# Editing a nanobody against a Methanothrix OB-fold protein

A tryptophan on a β-strand, accompanied by a tyrosine and an aspartate, marked the binding site on the target, an OB-fold nucleic acid binding domain protein from unclassified Methanothrix. All structures and effects on binding here were computed, making them plausible guesses rather than measurements.

Target sequence: MRNIGYEGKMVVIEGIIETECPSGCWFIVNDDTGSIYVDILPSNFVIPQKRGEDAKVYGEVVIKDGDPMIIGKMVKISGEIYQ

Starting nanobody: EVQLQESGGGLVQAGGSLRLSCAASGRTSSIFAMGWFRQAPGKEREFVAEIILKYNKPYYADSVKGRFTISRDNAKNTVYLQMNSLKPEDTAVYYCAARGLGSSPYSYWGQGTQVTVSS

Modelled complex:
């Protein structure tokens, strides 16, 4: 995803769940501008297997070796909220 | 186009330790994550651990948290599974696996290495 923000910025992003971990602890969200890795393990919740569905993610931007990622704080999928 | 080779399996007493290795070769630049799965006789293959290579982020199944550690060699396309405090229920064939970005199931698999934990 282009122009996601700076280290520490709280953001809301939206896209398609492209891939996710077997335990629901992380996933990749894709939109027309690119993909971003969302890690939800630090927030102590998981999501079900929802590959291909639209997701809205609220979280914090972290820059790792020049590459942005999101620490997910809340995830909304098909009207269901995970937090 | 990705080949995976496991090593380090064997027989060990309960409470003991083993370290598994998995070396990747071929089109390794396409790999997003590497991990370990295991399968005991008559049971479904189950997830053990994975590491996101780009972010060096490990994830574990609940049954192994605190006992197993996945890591990677910074200079090689090699991942390790350090297995401590082994139990008889950890007995299984351990498979190394790899996946690319956008590959929901793991696409590349090793041949497996047997781990046997005797009581």
């Amino acid at each position: 995803m282009r122009n996601i923000g700076y280290e520490g910025k709280m953001v809301v992003i939206e896209g398609i769940i492209e891939t996710e971990c077997p335990s629901g602890c992380w996933f990749i969200v894709n939109d027309d501008t690119g993909s971003i890795y969302v890690d939800i393990l630090p927030s102590n919740f998981v999501i079900p297997q929802k590959r291909g569905e639209d997701a809205k993610v609220y979280g914090e931007v972290v820059i790792k070796d020049g590459d942005p990622m999101i620490i997910g704080k809340m995830v909304k999928i098909s009207g269901e909220i995970y937090q | 186009e990705v080949q995976l080779q496991e090593s380090g399996g064997g027989l060990v007493q309960a409470g003991g330790s083993l370290r598994l290795s998995c070396a990747a070769s071929g089109r390794t630049s396409s790999i997003f994550a590497m991990g370990w799965f295991r399968q005991a006789p008559g049971k479904e293959r189950e997830f053990v651990a994975e590491i996101i290579l780009k972010y060096n982020k490990p994830y574990y199944a609940d049954s192994v948290k605190g006992r197993f550690t996945i890591s990677r060699d910074n200079a090689k396309n090699t991942v390790y599974l350090q297995m401590n405090s082994l139990k008889p229920e950890d007995t299984a064939v351990y498979y190394c696996a790899a996946r690319g970005l956008g590959s929901s199931p793991y696409s590349y698999w090793g041949q497996g290495t047997q781990v046997t934990v005797s009581s």

Numbering ran sequentially along each chain, not by an antibody scheme. The nanobody's CDR2 initially lay across target Trp26, Tyr37 and Asp39 and reached Lys64 and Met69, while CDR1 and CDR3 met target Ile28. Each variant was built on and compared with the best design so far, the incumbent.

## I52V

Binder Ile52, in CDR2, rested against target Trp26 and Tyr37. With valine, the modelled interaction got stronger, and the variant became the incumbent. Val52 touched the same rings, so the contacts did not explain the gain; a smaller branched side chain may have fitted more comfortably.

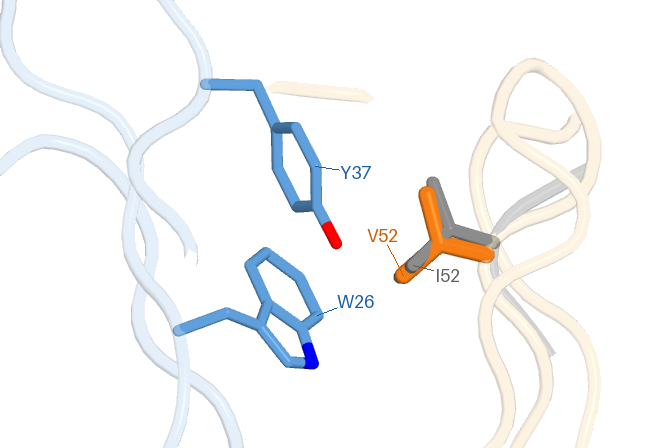
I52V, with the old side chain gray, the new one orange, and target Trp26 and Tyr37 blue. The close-ups each come from a single predicted structure, whose polar contacts are dashed; some don't hold up in repeat predictions, and the text doesn't count them.

## Y59F/S103G/S104R

Binder Tyr59 lay against target Cys25, Trp26, Asp39 and Leu41 and hydrogen-bonded to Tyr37 and Asp39. In CDR3, Ser103 grazed target Thr19 and Ser104 met target Arg51. Predicted binding was much weaker, and the nanobody could not be placed reliably. Losing the tyrosine hydroxyl was a plausible cause, as was bringing another positive charge near Arg51.

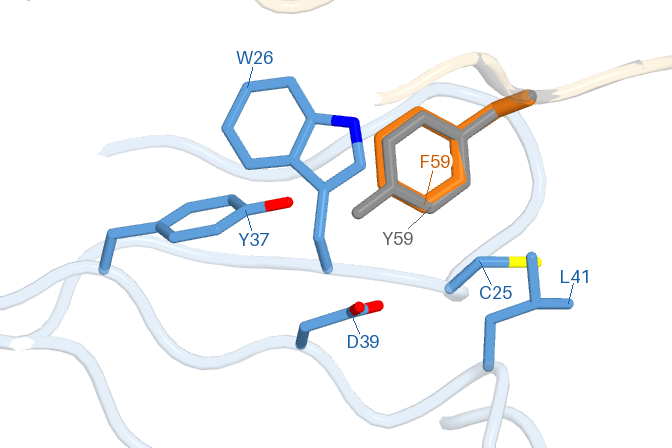
Y59F, laid onto the earlier pose, with target Cys25, Trp26, Tyr37, Asp39 and Leu41.

## Y55F/K57R/S103D

Binder Tyr55 contacted target Tyr37, Lys64, Asp67 and Met69 and hydrogen-bonded to the Pro68 backbone. Binder Lys57 formed a salt bridge with target Asp39, and Ser103 brushed target Thr19. The modelled interface improved, and all three edits were carried forward.

Phe55 exchanged the hydrogen bond for packing against Pro68. Arg57 kept the salt bridge and also lay against target Tyr37, Asp39 and Met69, while Asp103 stayed peripheral. Elsewhere, binder Phe32 reached target Tyr37, and a backbone hydrogen bond to Thr19 passed from binder Gly102 to Leu101. Fuller CDR2 packing probably helped, although this variant did not separate the edits.

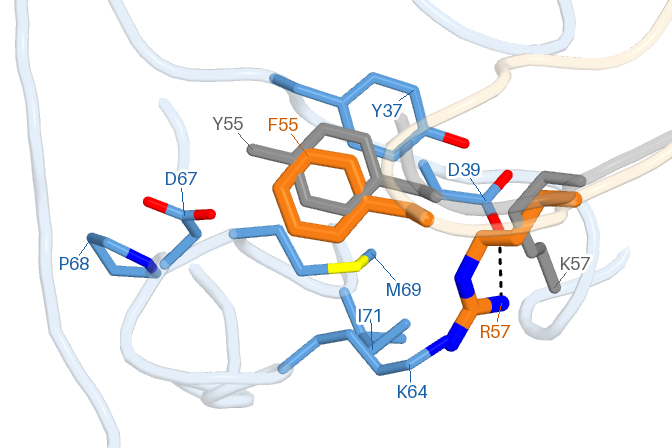
Y55F/K57R among target Tyr37, Asp39, Lys64, Asp67, Pro68 and Met69.

## L101G/G102H

Binder Leu101 touched target Ile28 and bonded to Thr19 through its backbone; Gly102 skimmed target Glu18, Thr19 and Arg51. The pair was predicted to be very harmful, and no dependable pose emerged. Removing the leucine side chain and replacing a flexible glycine may have reshaped CDR3.

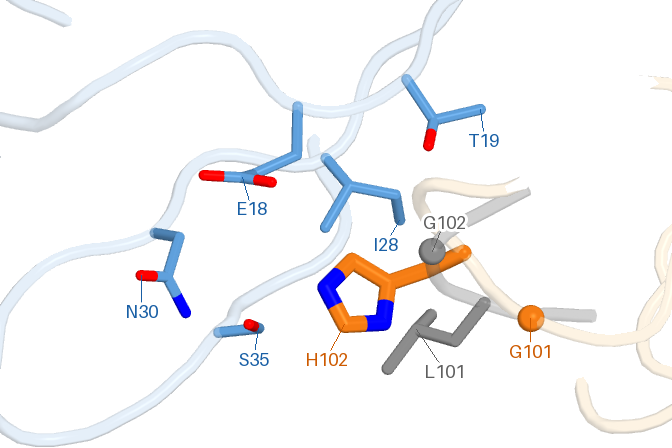
L101G/G102H near target Glu18, Thr19 and Ile28.

## Y59F/L101I/G102E

Binder Tyr59 hydrogen-bonded to target Tyr37 and Asp39, Leu101 met target Ile28, and Gly102 lay near target Glu18. This variant was expected to be a far weaker binder. Its placement was uncertain, but the missing hydroxyl was again a suspect, along with repulsion between the new glutamate and Glu18.

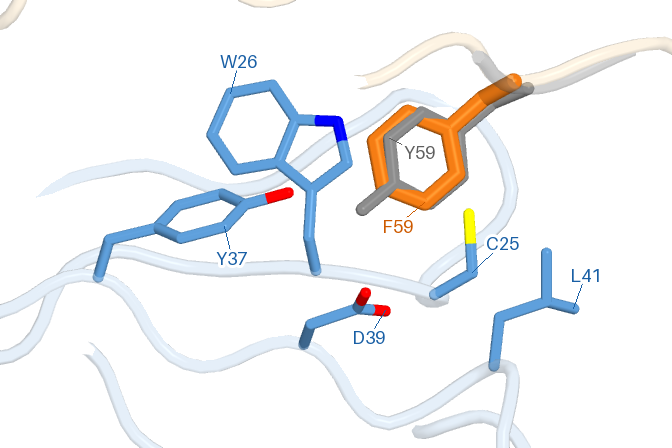
Y59F beside target Trp26, Tyr37 and Asp39.

## R57D/L101T/S104E

Binder Arg57 paired with target Asp39, Leu101 with target Ile28, and Ser104 with target Arg51. The modelled interaction got much weaker, leaving no trustworthy arrangement. Aspartate at 57 would have turned a salt bridge into a meeting of like charges, though the CDR3 edits may also have contributed.

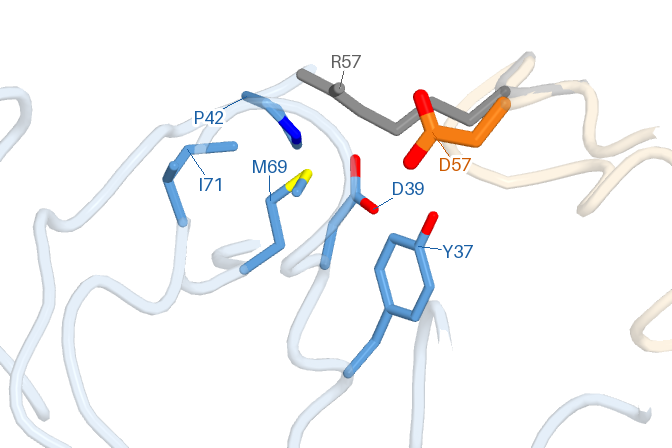
R57D, overlaid on the earlier pose, with target Tyr37, Asp39 and Met69.

## F55L

Binder Phe55 sat among target Tyr37, Lys64, Asp67, Pro68 and Met69. Leucine alone made predicted binding far weaker, and the pose became uncertain. Hydrophobicity was apparently insufficient here without the broad, flat ring.

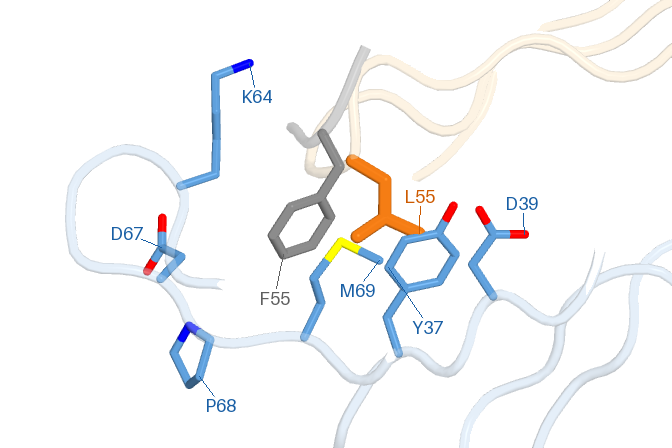
F55L, overlaid on the earlier pose, with target Tyr37, Lys64, Pro68 and Met69.

## E50R

Binder Glu50, in CDR2, leaned on target Trp26 and hydrogen-bonded to it. The charge reversal was predicted to be severely harmful, and no reliable complex resulted. Glutamate can accept a hydrogen bond from the indole NH, a role the longer arginine presumably could not fill.

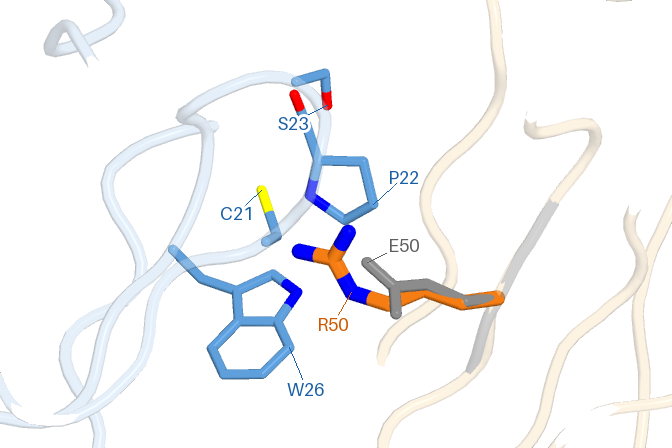
E50R, laid onto the earlier pose, near target Cys21, Pro22, Ser23 and Trp26.

## F55Y

Binder Phe55, which packed against target Pro68 and its neighbours, regained its original hydroxyl. The modelled interface deteriorated. Tyr55 recovered the hydrogen bond to the Pro68 backbone but lost the packing on that residue. The bond perhaps failed to repay the cost of taking a hydroxyl out of water, suggesting that Y55F had contributed to the earlier gain.

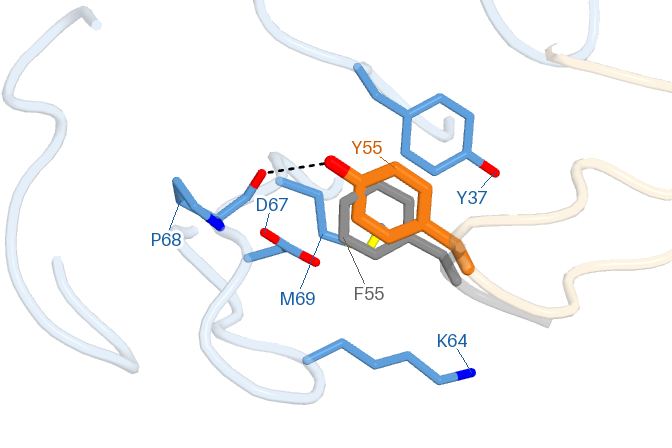
F55Y with target Tyr37, Lys64, Asp67, Pro68 and Met69.

## Y59W/R99T/L101Q

Binder Tyr59 bonded to target Tyr37 and Asp39, Arg99 in CDR3 bonded to the target Glu20 backbone, and Leu101 touched target Ile28. Predicted binding was far weaker, with no settled pose. Tryptophan may have been too bulky, and threonine too short to reach Glu20, but the effects could not be separated.

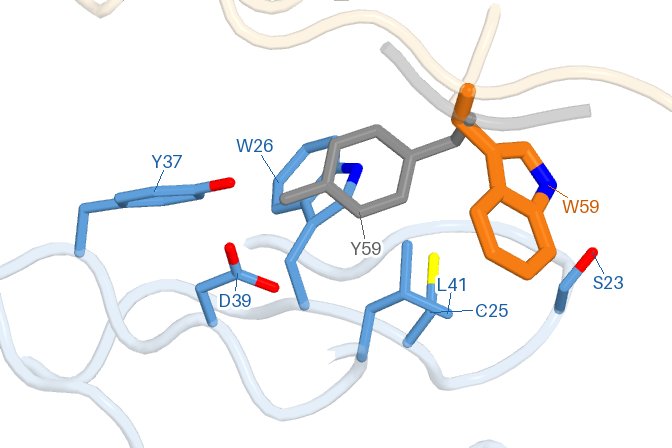
Y59W beside target Cys25, Trp26, Tyr37 and Asp39.

## A33F/L101R

Binder Ala33, in CDR1, had no consistent partner, while Leu101 contacted target Ile28 and Thr19. The variant was expected to be a stronger binder and became the incumbent.

Phe33 now packed against target Trp26, and Arg101 kept the Ile28 contact without the backbone bond to Thr19. Binder Lys54 gained contact with target Lys64, whereas binder Phe32 left Trp26 and Ile28, and framework Phe47 left target Pro22. A new aromatic partner for the tryptophan plausibly outweighed these losses, although either edit could have supplied the gain.

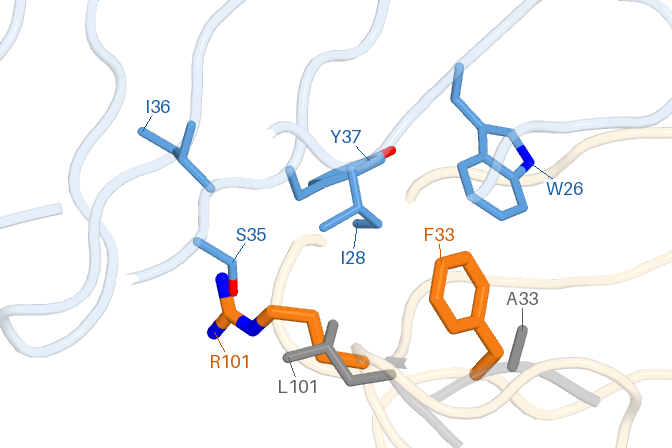
A33F/L101R with target Trp26, Ile28, Ser35 and Tyr37.

## F55Y/R57Y/R101K

Binder Phe55 lay against target Pro68, Arg57 formed the salt bridge to target Asp39, and Arg101 touched target Ile28. The modelled interaction weakened sharply, and the nanobody's position was unresolved. Loss of the salt bridge probably compounded the unfavorable hydroxyl at 55.

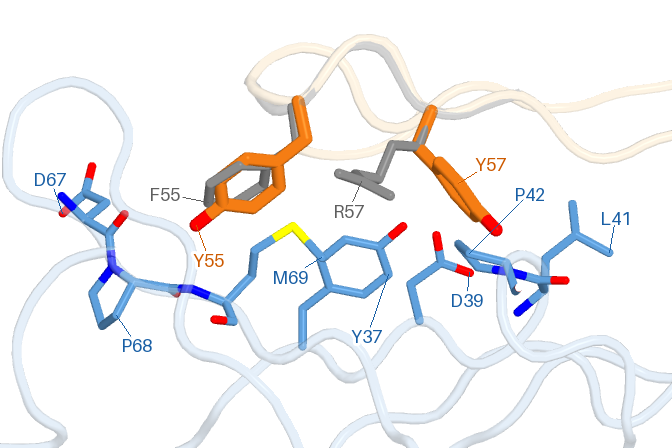
F55Y/R57Y, overlaid on the earlier pose, with target Tyr37, Asp39, Pro68 and Met69.

## F33A/F55Y

Binder Phe33, on target Trp26, and Phe55, on the target patch around Pro68, both reverted to their starting residues. The modelled interface deteriorated greatly. Ala33 lost Trp26, and Tyr55 again traded packing for a hydrogen bond. Binder Phe32 and Phe47 recovered their former contacts, apparently without compensating, and Lys54 lost target Lys64.

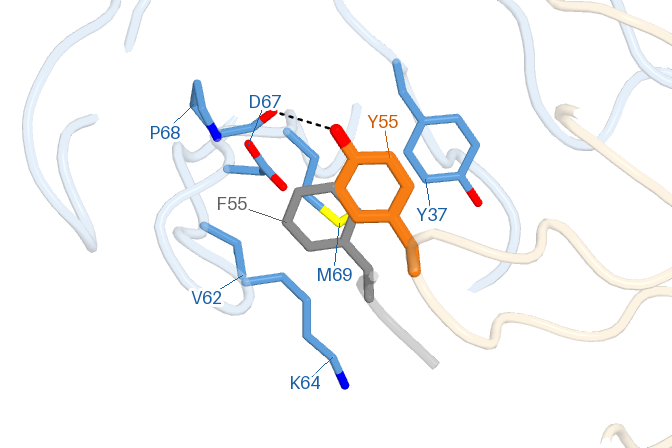
F55Y among target Tyr37, Val62, Lys64, Pro68 and Met69.

## F55Y alongside Phe33 and Arg101

This time only binder Phe55, next to target Tyr37, Pro68 and Met69, was changed. Predicted binding was much weaker, and no pose could be trusted. The hydroxyl thus seemed unwelcome in both backgrounds, and the preceding loss could not be assigned specifically to removing Phe33.

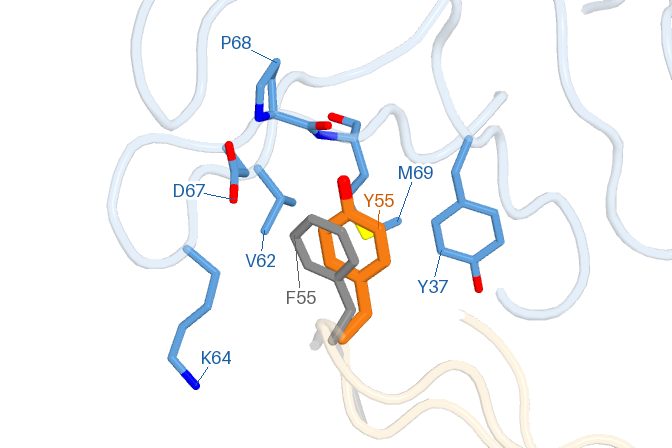
F55Y, laid onto the earlier pose, with target Tyr37, Val62, Pro68 and Met69.

## N56E/P58T

In CDR2, Asn56 made no lasting contact and Pro58 only grazed target Leu41. The edits were predicted to be harmless but offered no clear gain, so the incumbent stayed. Both new residues remained peripheral, which probably explained the tolerance. Binder Lys54 gained a backbone hydrogen bond to target Lys64, while Arg57 lost its packing against target Asp39.

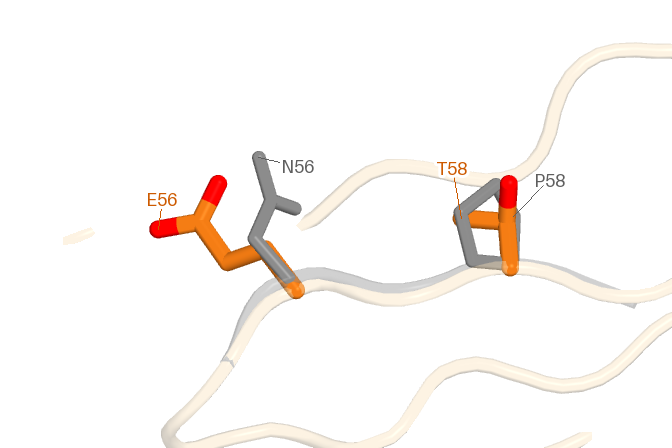
N56E/P58T, with no target residue near enough to draw.

## F55K/Y59Q/R101E

Binder Phe55 and Tyr59 both engaged target Tyr37, and Arg101 rested on target Ile28. The result was expected to be a much weaker binder and lacked a credible pose. Stripping two rings from CDR2 likely removed important packing, and Lys55 may have been repelled by target Lys64.

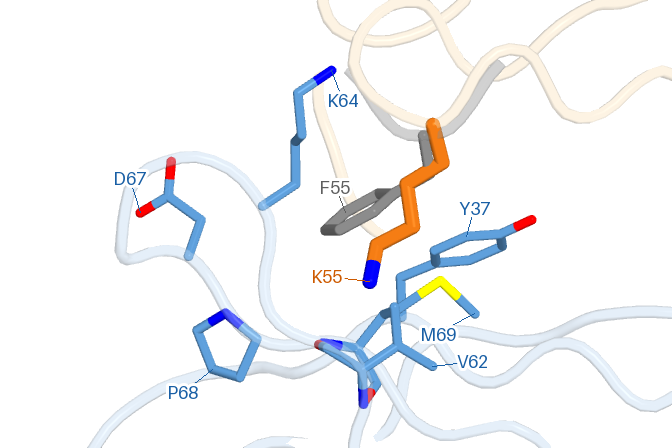
F55K, overlaid on the earlier pose, with target Tyr37, Lys64, Asp67 and Met69.

## P105D

Binder Pro105, in CDR3, had no stable contact with the target. Its replacement was predicted to be very harmful. Asp105 likewise found no partner, and binder Arg101 even gained a hydrogen bond to target Ser35, so the contacts did not explain the loss. Proline may have held the loop in shape.

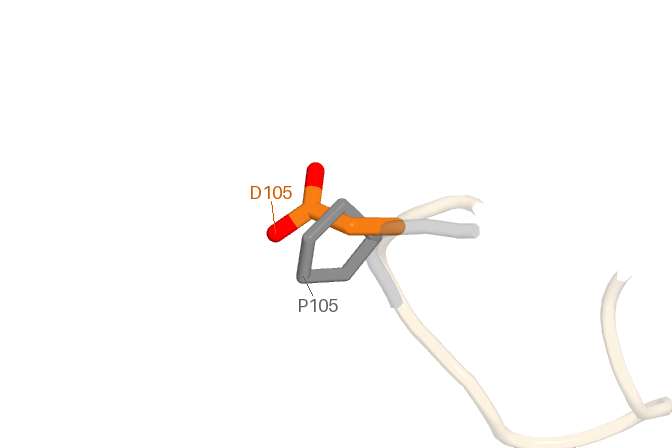
P105D, with no target residue close enough to show.

## F55W/R57N/Y59H

Binder Phe55 packed around target Pro68, while Arg57 and Tyr59 both engaged target Tyr37 and Asp39. The modelled interaction got far weaker, with no reliable placement. Tryptophan may have crowded its site, asparagine lacked the charge for a salt bridge, and histidine probably fell short of tyrosine's reach.

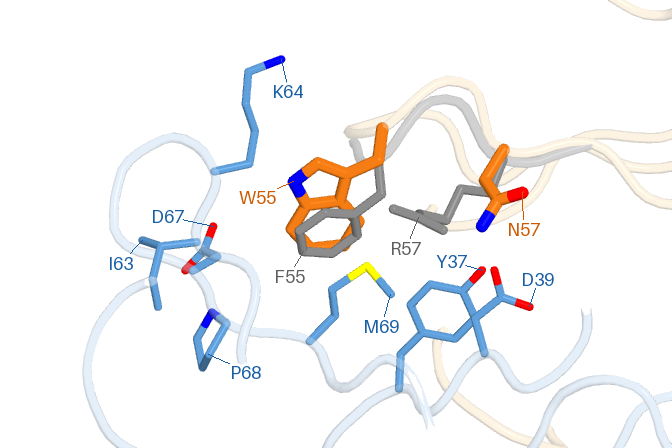
F55W/R57N, laid onto the earlier pose, with target Tyr37, Asp39, Pro68 and Met69.

## A33F/I52V/Y55F/K57R/L101R/S103D

The best design carried these six edits. Its interface was modelled with confidence, and its predicted binding was far stronger than that of the starting nanobody.

Final sequence: EVQLQESGGGLVQAGGSLRLSCAASGRTSSIFFMGWFRQAPGKEREFVAEIVLKFNRPYYADSVKGRFTISRDNAKNTVYLQMNSLKPEDTAVYYCAARGRGDSPYSYWGQGTQVTVSS

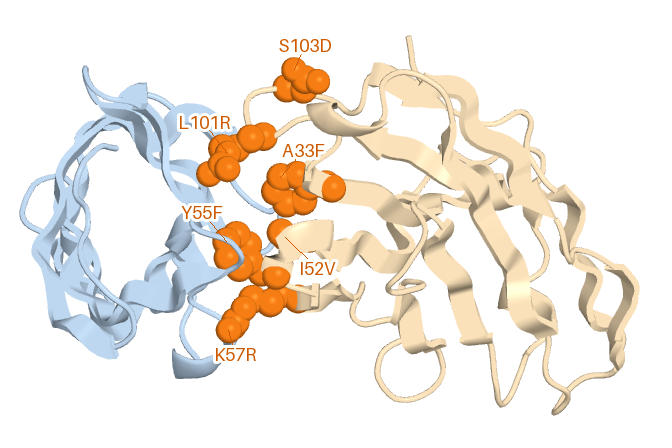
The final complex, with the target pale blue, the binder pale orange and the changed side chains as orange spheres.

The predictions favored an interface carried mainly by CDR2. Binder Glu50 supplied a hydrogen-bond partner for target Trp26, compact Val52 met target Tyr37, and Lys54 paired with target Asp67. Position 55 preferred phenylalanine to tyrosine or leucine against target Pro68 and Met69. Around target Asp39, the favored designs had a positive side chain at 57 and tyrosine at 59, while the best added phenylalanine at 33 on target Trp26 and arginine at 101 on target Ile28. These last four positions were only ever edited in combinations.

The predictions argued against a hydroxyl or loss of the ring at binder position 55, arginine at 50, and aspartate in place of Pro105, despite that proline's lack of steady contacts. Less directly, they disfavored disturbing the bonds to target Asp39. Binder positions 56 and 58 appeared to leave room for change.